A phenylalanine on one strand of the target lay at the middle of this binding site, with a greasy loop to one side and threonines and basic residues on the strands nearby. The target was a FlgD/Vpr Ig-like domain-containing protein from Bacteroides sp. SM23_62, and the binder was a nanobody. All structures and binding effects described here were computed, and none was measured.

Target sequence: MVPNEFELGQNYPNPFNPTTHIQYAIARTADVSLSIFDLMGREIKTLVSDKKSQGSYTAIWDGTDNTGQKVASGIYFYRLKSDGITLTKRMVLLR

Starting nanobody, numbered sequentially rather than by an antibody scheme: EVQLVESGGGLVQPGGSLRLSCAASGFTSSKGSMAWFRQAPGKEREGVSGIELSDGKTYYADSVKGRFTISSDNAKNTVYLQMNSLRPEDTAVYYCARIPFGLEDFRDEELFVYWGKGTLVTVSS

A model of the two together, with the target as the first chain:
Amino acid sequence: MVPNEFELGQNYPNPFNPTTHIQYAIARTADVSLSIFDLMGREIKTLVSDKKSQGSYTAIWDGTDNTGQKVASGIYFYRLKSDGITLTKRMVLLR
Amino acid sequence: EVQLVESGGGLVQPGGSLRLSCAASGFTSSKGSMAWFRQAPGKEREGVSGIELSDGKTYYADSVKGRFTISSDNAKNTVYLQMNSLRPEDTAVYYCARIPFGLEDFRDEELFVYWGKGTLVTVSS
């Protein structure tokens, strides 16, 4: 089934240690950003920054920041931005 | 340490007004959003109003539109809820909450990370 709406799935597993999967859907070709943020709203990891066609996708986060350093256990947010739409969910990393 | 402290609750007669304040400490950014939630006895907590701190965009539950006004004073890290024309059904513990992003749905309490302890508003004769 081809997605007709932009969607952001709950990560699985959640809580996770240290790897989790994030499913998302793109309703039409657009620039896509999927990034991880900490509790203060600071971006710590960019998972996706690319032009994507209509479809369903999966991103993987391994609990590291953009420099490859492990981040602490805690609550994190992930945000999908595309085509003027922003979707946010939270997740729990338990090391 | 991030803390949110509500104040301004109390007893008021129907038709009266109260102004709630939510003072925030430990924030270093004007980005993000604040929202007011309330929980009446025996009911689930519900979203009342929200504000995006960066541009001042506001949101209201239908039950309070035209009666309640949310505002912010970013210099004081304080958000206000002016509650006018109060009704007995507005009786609840009011909580302020914060998320470090813009609001998608101010009613979605799962996204809010920081919460105050609440302030009681009683609307009764």

That central residue was Phe77. The nanobody reached it through CDR3, its third binding loop, using Ile99, Pro100, Phe101 and Val113. Each variant was built on the best design so far, called the parent, and every substitution was in the nanobody.

The first variant changed phenylalanine 101 to methionine, leucine 103 to aspartate and glutamate 104 to valine. Phe101 had rested on the target's Phe37, Gly41, Phe77, Arg79 and Thr88, Leu103 had no lasting contact, and Glu104 had lain against Leu87 and hydrogen-bonded to Thr88. The variant was predicted to bind more tightly and became the parent. Met101 kept Phe37, Phe77 and Arg79, Asp103 met Thr86, and Val104 only grazed Arg79. The binder's Pro100 reached Leu39 and Gly102 gained a backbone hydrogen bond to Arg79, while Tyr114 lost its bond to the Leu39 backbone. Flexible methionine may have let the loop settle differently, though the credit belonged to the whole set.

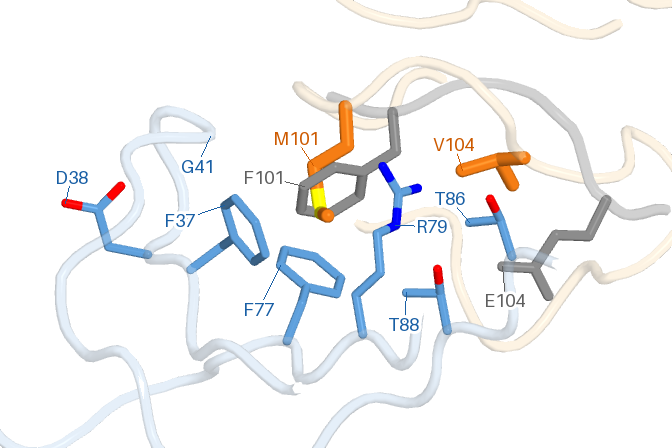
Phenylalanine 101 to methionine and glutamate 104 to valine near target Phe37, Phe77, Arg79 and Thr88, with old side chains gray, new ones orange and target residues blue. Dashes in these pictures mark polar contacts in a single prediction; the text follows the consensus of the predictions, so the two can differ.

Phenylalanine 112 to isoleucine was paired with tyrosine 114 to proline. The old residues had only brushed the target's Arg90 and Leu39, respectively. The result was a large predicted loss, with no reliable placement on the target. Such faint contacts hardly explained it, but proline restricts the backbone and lacks an amide hydrogen, so it may have distorted the base of CDR3.

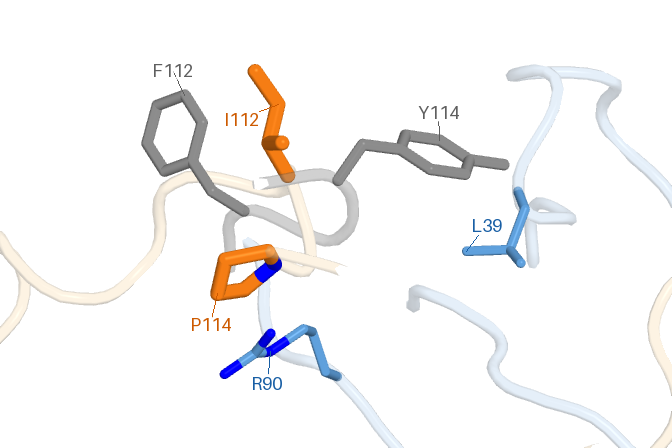
Phenylalanine 112 to isoleucine and tyrosine 114 to proline, with target Leu39 and Arg90.

Next came isoleucine 99 to leucine and leucine 111 to asparagine. Ile99 had leaned on the target's Phe77, and Leu111 on Thr88 and Lys89. Predicted affinity decreased sharply, and the binding geometry became uncertain. Asparagine probably made a poor cover for the nonpolar parts of those strand residues, although the altered branching at 99 could also have mattered.

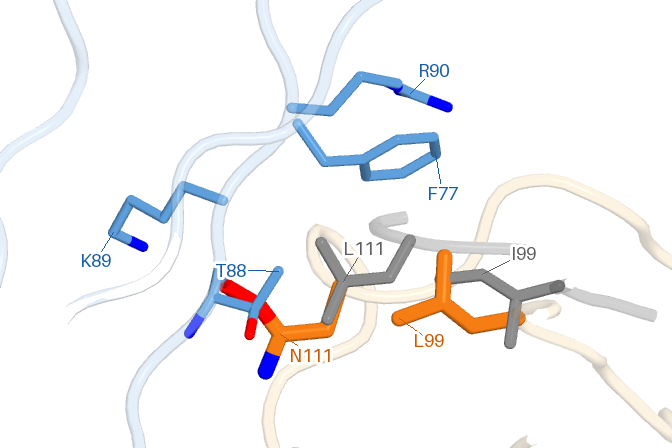
Leucine 111 to asparagine and isoleucine 99 to leucine, with target Phe77, Thr88, Lys89 and Arg90.

Another variant combined proline 100 to isoleucine with glutamate 110 to tyrosine. Pro100 had nestled among the target's Leu39, Met40, Gly41 and Phe77, while Glu110 had made a backbone hydrogen bond to Arg90. It was expected to be a much weaker binder, and no convincing complex emerged. Losing proline's ring may have loosened the loop, and tyrosine removed a negative charge near the arginine.

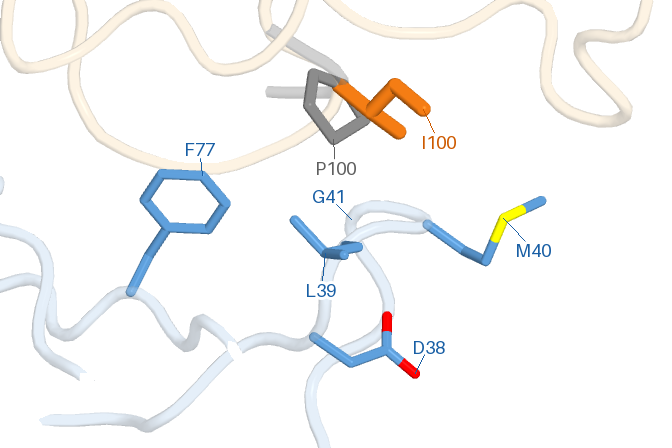
Proline 100 to isoleucine, overlaid on the parent's pose near target Leu39, Met40, Gly41 and Phe77.

Threonine 28 to phenylalanine, in CDR1, accompanied methionine 101 to tyrosine. Thr28 had touched the target's Met40, and Met101 had sat against Phe37, Phe77 and Arg79. The pair was computed to be strongly unfavorable and gave no dependable pose. Phenylalanine had fitted at 101 in the starting design, so an aromatic ring alone was an unlikely cause. Tyrosine's hydroxyl or the added bulk at 28 may have interfered.

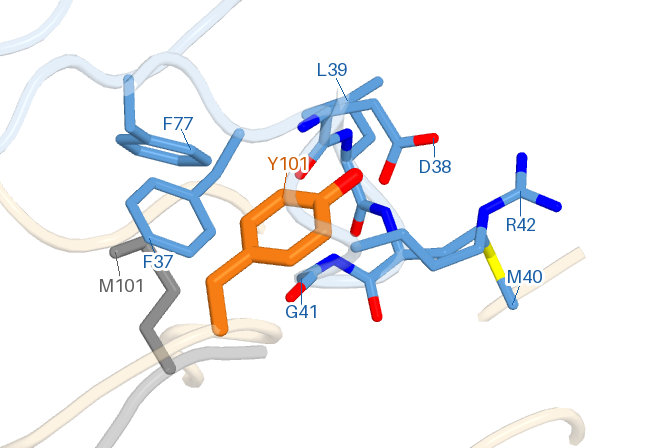
Methionine 101 to tyrosine, overlaid on the parent's pose near target Phe37, Gly41 and Phe77.

Isoleucine 99 to glutamate, leucine 111 to phenylalanine and valine 113 to aspartate were made together. Ile99 had contacted the target's Phe77, Leu111 had covered Thr88 and Lys89, and Val113 had bridged Leu39 and Phe77. This variant was predicted to bind far more weakly, and its position was left unresolved. Burying a carboxylate costs it its surrounding water, so acids beside Phe77 were a likely liability.

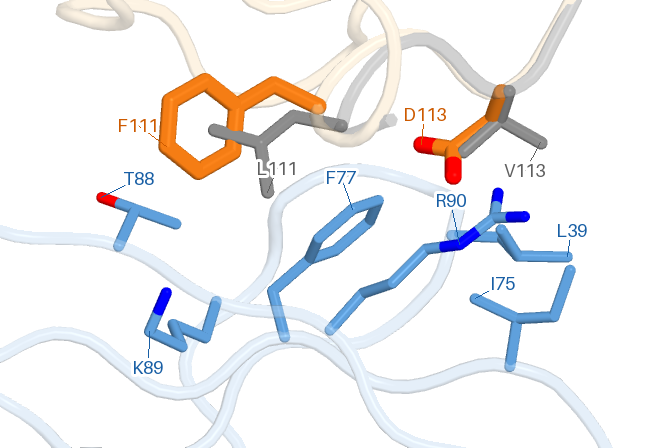
Leucine 111 to phenylalanine and valine 113 to aspartate, overlaid on the parent's pose near target Leu39, Ile75, Phe77 and Thr88.

Isoleucine 99 to tyrosine and leucine 111 to lysine again altered the residues facing the target's Phe77 and its Thr88 and Lys89. A large predicted loss followed, without a trustworthy bound structure. Tyrosine may have been too big for the space, and lysine would have brought positive charge close to the target's Lys89 and Arg90.

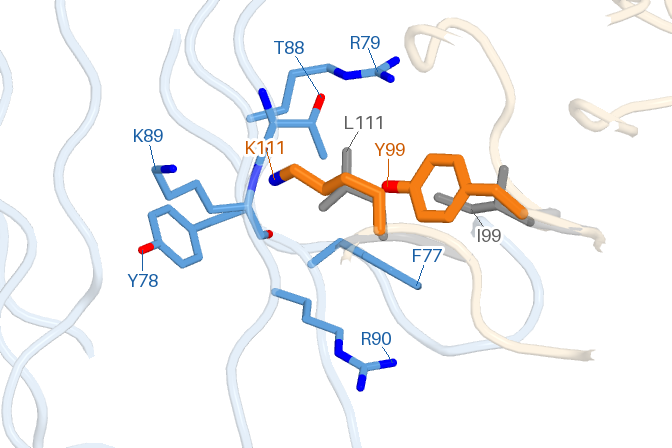
Leucine 111 to lysine and isoleucine 99 to tyrosine, overlaid on the parent's pose near target Phe77, Thr88, Lys89 and Arg90.

Phenylalanine 27 to serine was tried with glycine 102 to asparagine. Phe27, in CDR1, had no persistent target contact, and Gly102 had hydrogen-bonded through the backbone to the target's Arg79. Predicted affinity increased, and both substitutions were carried forward. Ser27 stayed off the target, Asn102 kept the backbone bond, and Pro100 drew away from the target's Met40 and Gly41. The contacts did not explain the gain, though asparagine might have steadied a turn that glycine left flexible.

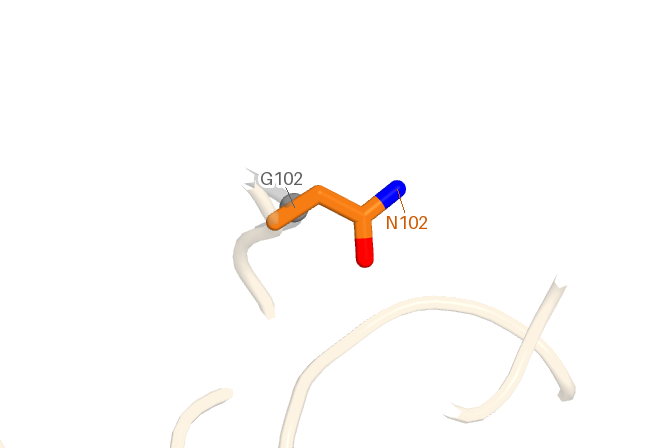
Glycine 102 to asparagine, with no target residue near enough to be drawn.

Proline 100 to phenylalanine and leucine 111 to phenylalanine followed. Pro100 had rested on the target's Leu39 and Phe77, and Leu111 on Thr88 and Lys89. The variant was expected to be a weaker binder. Phe100 touched Met40 instead, and Phe111 kept Thr88 but traded Lys89 for Phe77. The binder's Lys31 reached Gly41, while Met101 lost a contact with Thr88. The larger rings apparently shifted the packing, sacrificing proline's fit between Leu39 and Phe77.

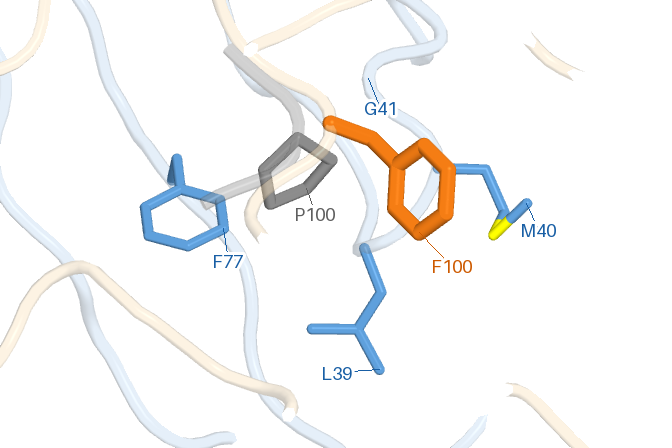
Proline 100 to phenylalanine, with target Leu39, Met40, Gly41 and Phe77.

Aspartate 103 to glycine was combined with tyrosine 114 to phenylalanine. By then Asp103 only skimmed the target's Arg79, Thr86 and Thr88, and Tyr114 skimmed Leu39. The combination was computed to be unfavorable. Gly103 retained just a faint contact with Arg79 and Phe114 had no consistent partner, although Pro100 regained Met40. Aspartate may have offered useful charge near Arg79, or the tyrosine hydroxyl may have helped despite its light contact.

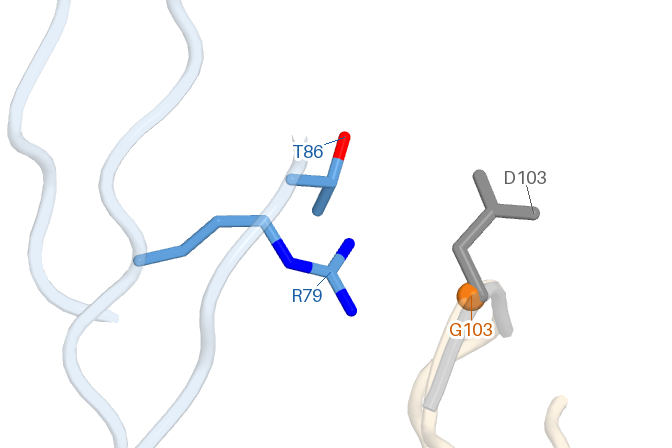
Aspartate 103 to glycine, with target Arg79 and Thr86.

Isoleucine 99 to threonine was tested alone, at a position that had pressed against the target's Phe77. It gave a predicted gain and became the parent. Thr99 barely reached Phe77, but the binder's Leu111 now settled onto that ring. Threonine keeps isoleucine's branching next to the backbone in a smaller side chain, so it may have preserved the loop's shape while making room for the leucine.

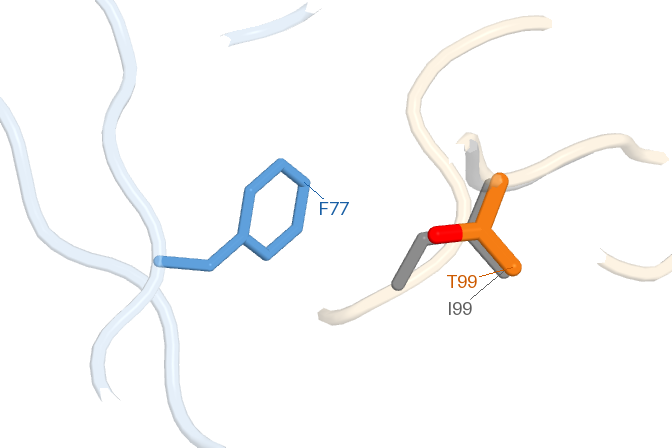
Isoleucine 99 to threonine, with target Phe77.

The next variant carried threonine 99 to glycine, methionine 101 to asparagine and aspartate 108 to glutamate. Thr99 and Asp108 had lightly touched the target's Phe77 and Thr88, respectively, while Met101 had lain across Phe37, Phe77 and Arg79. Predicted affinity decreased steeply, and no credible pose remained. Short, polar asparagine probably could not replace methionine against the aromatic rings, and glycine may have slackened the loop.

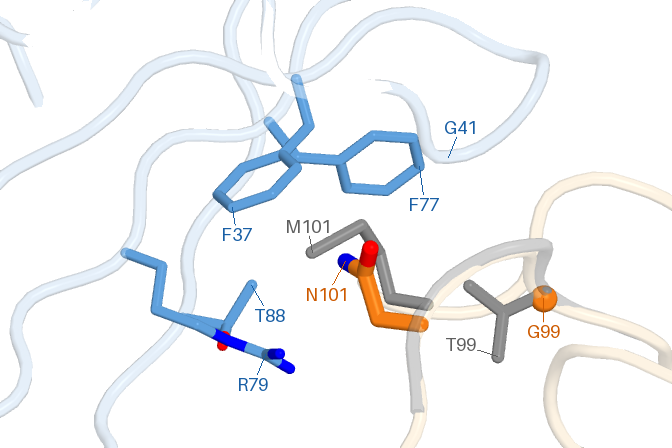
Methionine 101 to asparagine and threonine 99 to glycine, overlaid on the parent's pose near target Phe37, Phe77 and Arg79.

Lysine 31 to threonine altered a CDR1 residue that had just brushed the target's Met40. Predicted affinity was essentially unchanged, and the parent was kept. Thr31 made the same glancing contact, suggesting that lysine's length and charge contributed little at this edge.

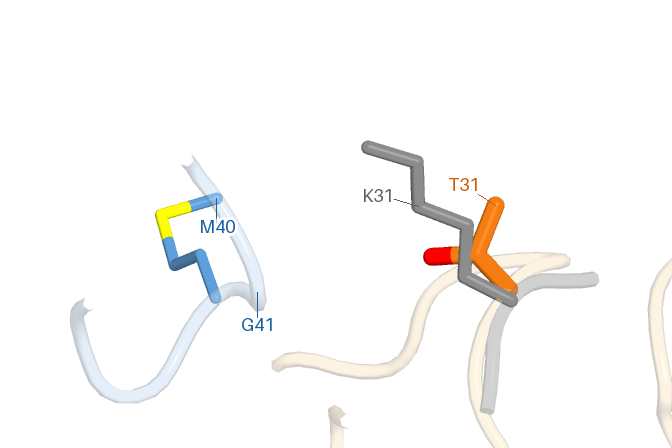
Lysine 31 to threonine, with target Met40 and Gly41.

Lysine 31 to arginine was then joined by aspartate 108 to tryptophan and leucine 111 to phenylalanine. Lys31 and Asp108 had been marginal contacts for the target's Met40 and Thr88, whereas Leu111 had covered Phe77, Thr88 and Lys89. The variant was predicted to bind much more weakly and could not be placed with confidence. Phe111 had been accommodated in an earlier complex, so tryptophan, or the combined bulk, may have crowded the strand.

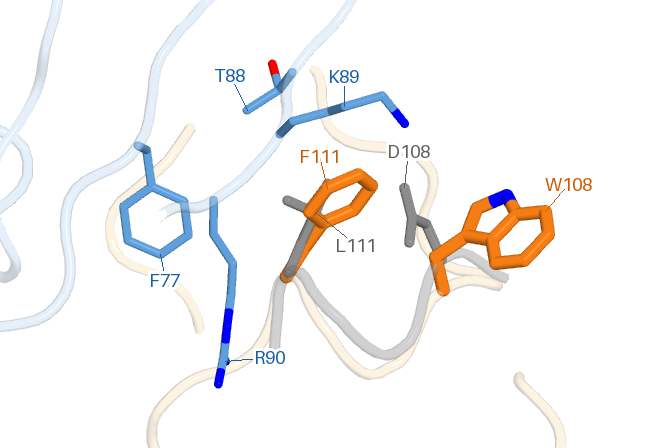
Leucine 111 to phenylalanine and aspartate 108 to tryptophan, with target Phe77, Thr88, Lys89 and Arg90.

Glutamate 110 to aspartate shortened the residue that had made a backbone hydrogen bond to the target's Arg90. The substitution was computed to be about neutral and was not kept. Asp110 preserved that bond and added a salt bridge to Arg90. Exposed ion pairs compete with water, which may be why the new interaction brought no clear benefit.

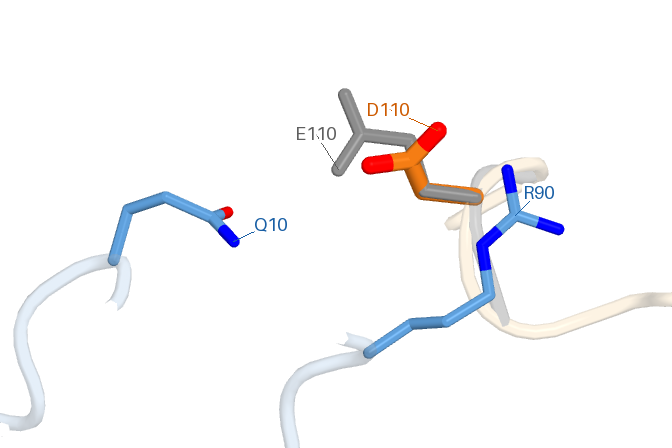
Glutamate 110 to aspartate, with target Gln10 and Arg90.

Asparagine 102 to leucine, aspartate 103 to glycine and leucine 111 to alanine came together. Asn102 had supplied the backbone bond to the target's Arg79, Asp103 had grazed Arg79 and Thr86, and Leu111 had spanned Phe77, Thr88 and Lys89. The variant was expected to be a far weaker binder, with no well-defined complex. Alanine was probably too short to fill leucine's place, and the other substitutions may have reshaped the turn beside Arg79.

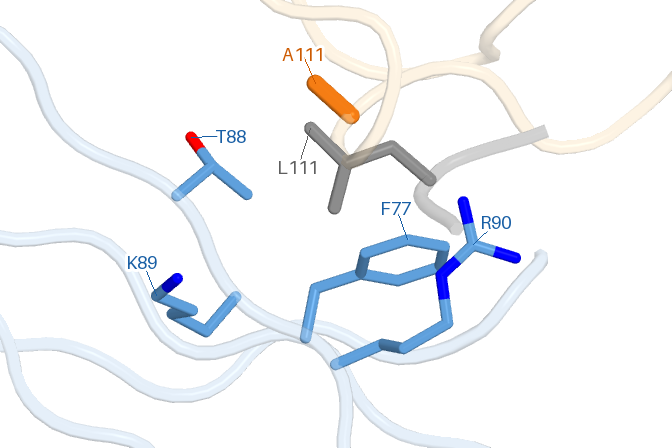
Leucine 111 to alanine, with target Phe77, Thr88, Lys89 and Arg90.

Threonine 99 to isoleucine was paired with proline 100 to leucine. Thr99 had scarcely met the target's Phe77, while Pro100 had sat against Leu39 and Phe77. The outcome was a predicted loss. Ile99 regained Phe77, Leu100 contacted Met40 instead of proline's partners, and the binder's Val113 lost a contact with the target's Ile75. Leucine thus moved as phenylalanine had, suggesting that proline fitted best, but undoing the helpful threonine could itself have explained the loss.

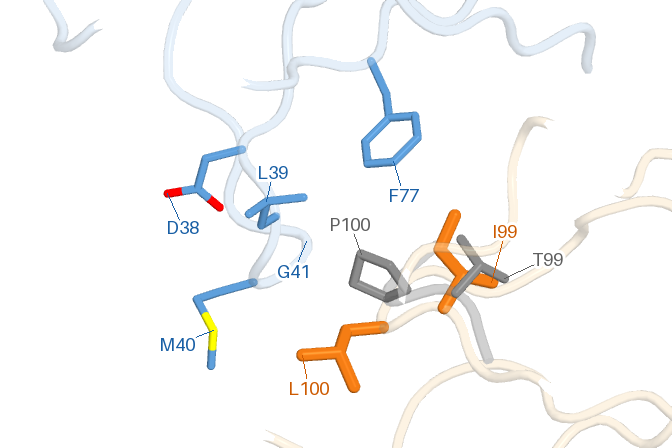
Proline 100 to leucine and threonine 99 to isoleucine, with target Leu39, Met40 and Phe77.

Lysine 31 to valine and phenylalanine 112 to valine replaced residues that had lightly touched the target's Met40 and Arg90, respectively. Predicted affinity decreased. Val31 still brushed Met40 and Val112 gained a backbone hydrogen bond to Arg90, but Val113 came away from the target's Ile75. Since position 31 had tolerated the similarly shaped threonine, the change at 112 was the likelier cause.

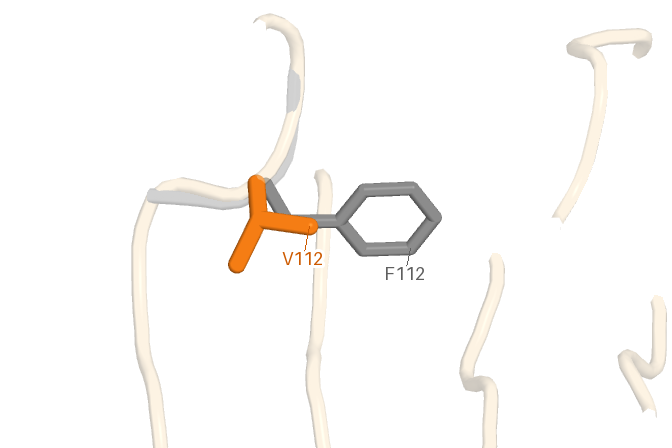
Phenylalanine 112 to valine, with no target residue near enough to be drawn.

Phenylalanine 112 to tryptophan, on its own, enlarged the side chain that had grazed the target's Arg90. The variant was predicted to bind more weakly. Trp112 held no steady contact, and Val113 again lost the target's Ile75. With both a smaller and a larger replacement disturbing that neighbor, Phe112 seemed to matter mainly by positioning the loop.

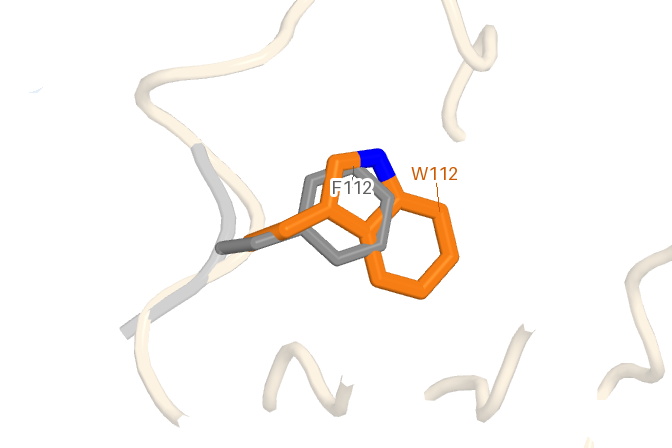
Phenylalanine 112 to tryptophan, with no target residue near enough to be drawn.

The best design overall was the parent established by isoleucine 99 to threonine. It also carried phenylalanine 27 to serine, phenylalanine 101 to methionine, glycine 102 to asparagine, leucine 103 to aspartate and glutamate 104 to valine. It was predicted to bind far more tightly than the starting nanobody, although its modelled interface was only moderately certain.

Final nanobody: EVQLVESGGGLVQPGGSLRLSCAASGSTSSKGSMAWFRQAPGKEREGVSGIELSDGKTYYADSVKGRFTISSDNAKNTVYLQMNSLRPEDTAVYYCARTPMNDVDFRDEELFVYWGKGTLVTVSS

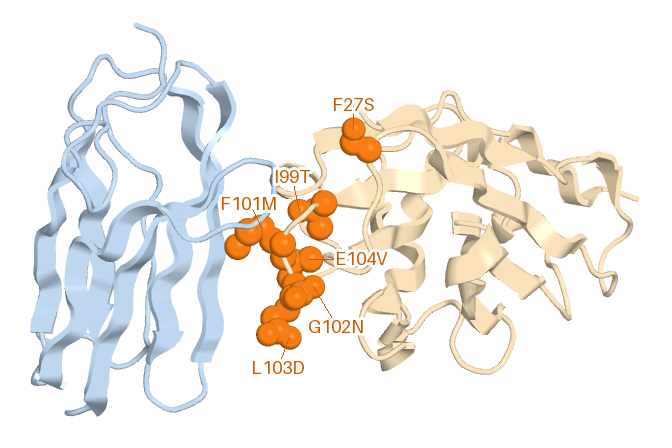
The whole final complex, with the target pale blue, the binder pale orange and side chains that differ from the start as orange spheres.

The predictions favored a CDR3 that surrounded the target's Phe77 with modestly sized nonpolar side chains. Pro100 fitted against Leu39 and Phe77, Met101 against Phe37, Phe77 and Arg79, Leu111 against Phe77, Thr88 and Lys89, and Val113 against Leu39, Ile75 and Phe77. Backbone hydrogen bonds from the binder's Asn102 to Arg79 and from Glu110 to Arg90 flanked this patch. Small, branched threonine was preferred to isoleucine at 99, and phenylalanine was favored at 112, apparently as support. Position 110 accepted either acid, and position 31 accepted lysine or threonine.

The predictions argued against replacing Pro100, putting charged or strongly polar side chains at 101, 111 or 113, shrinking or enlarging Leu111, and introducing proline at 114. Those warnings came from combined substitutions, so each was less certain than the single-substitution evidence against tryptophan at 112. In these models, a close fit around the target's Phe77 appeared to matter more than added bulk or an extra salt bridge at the rim.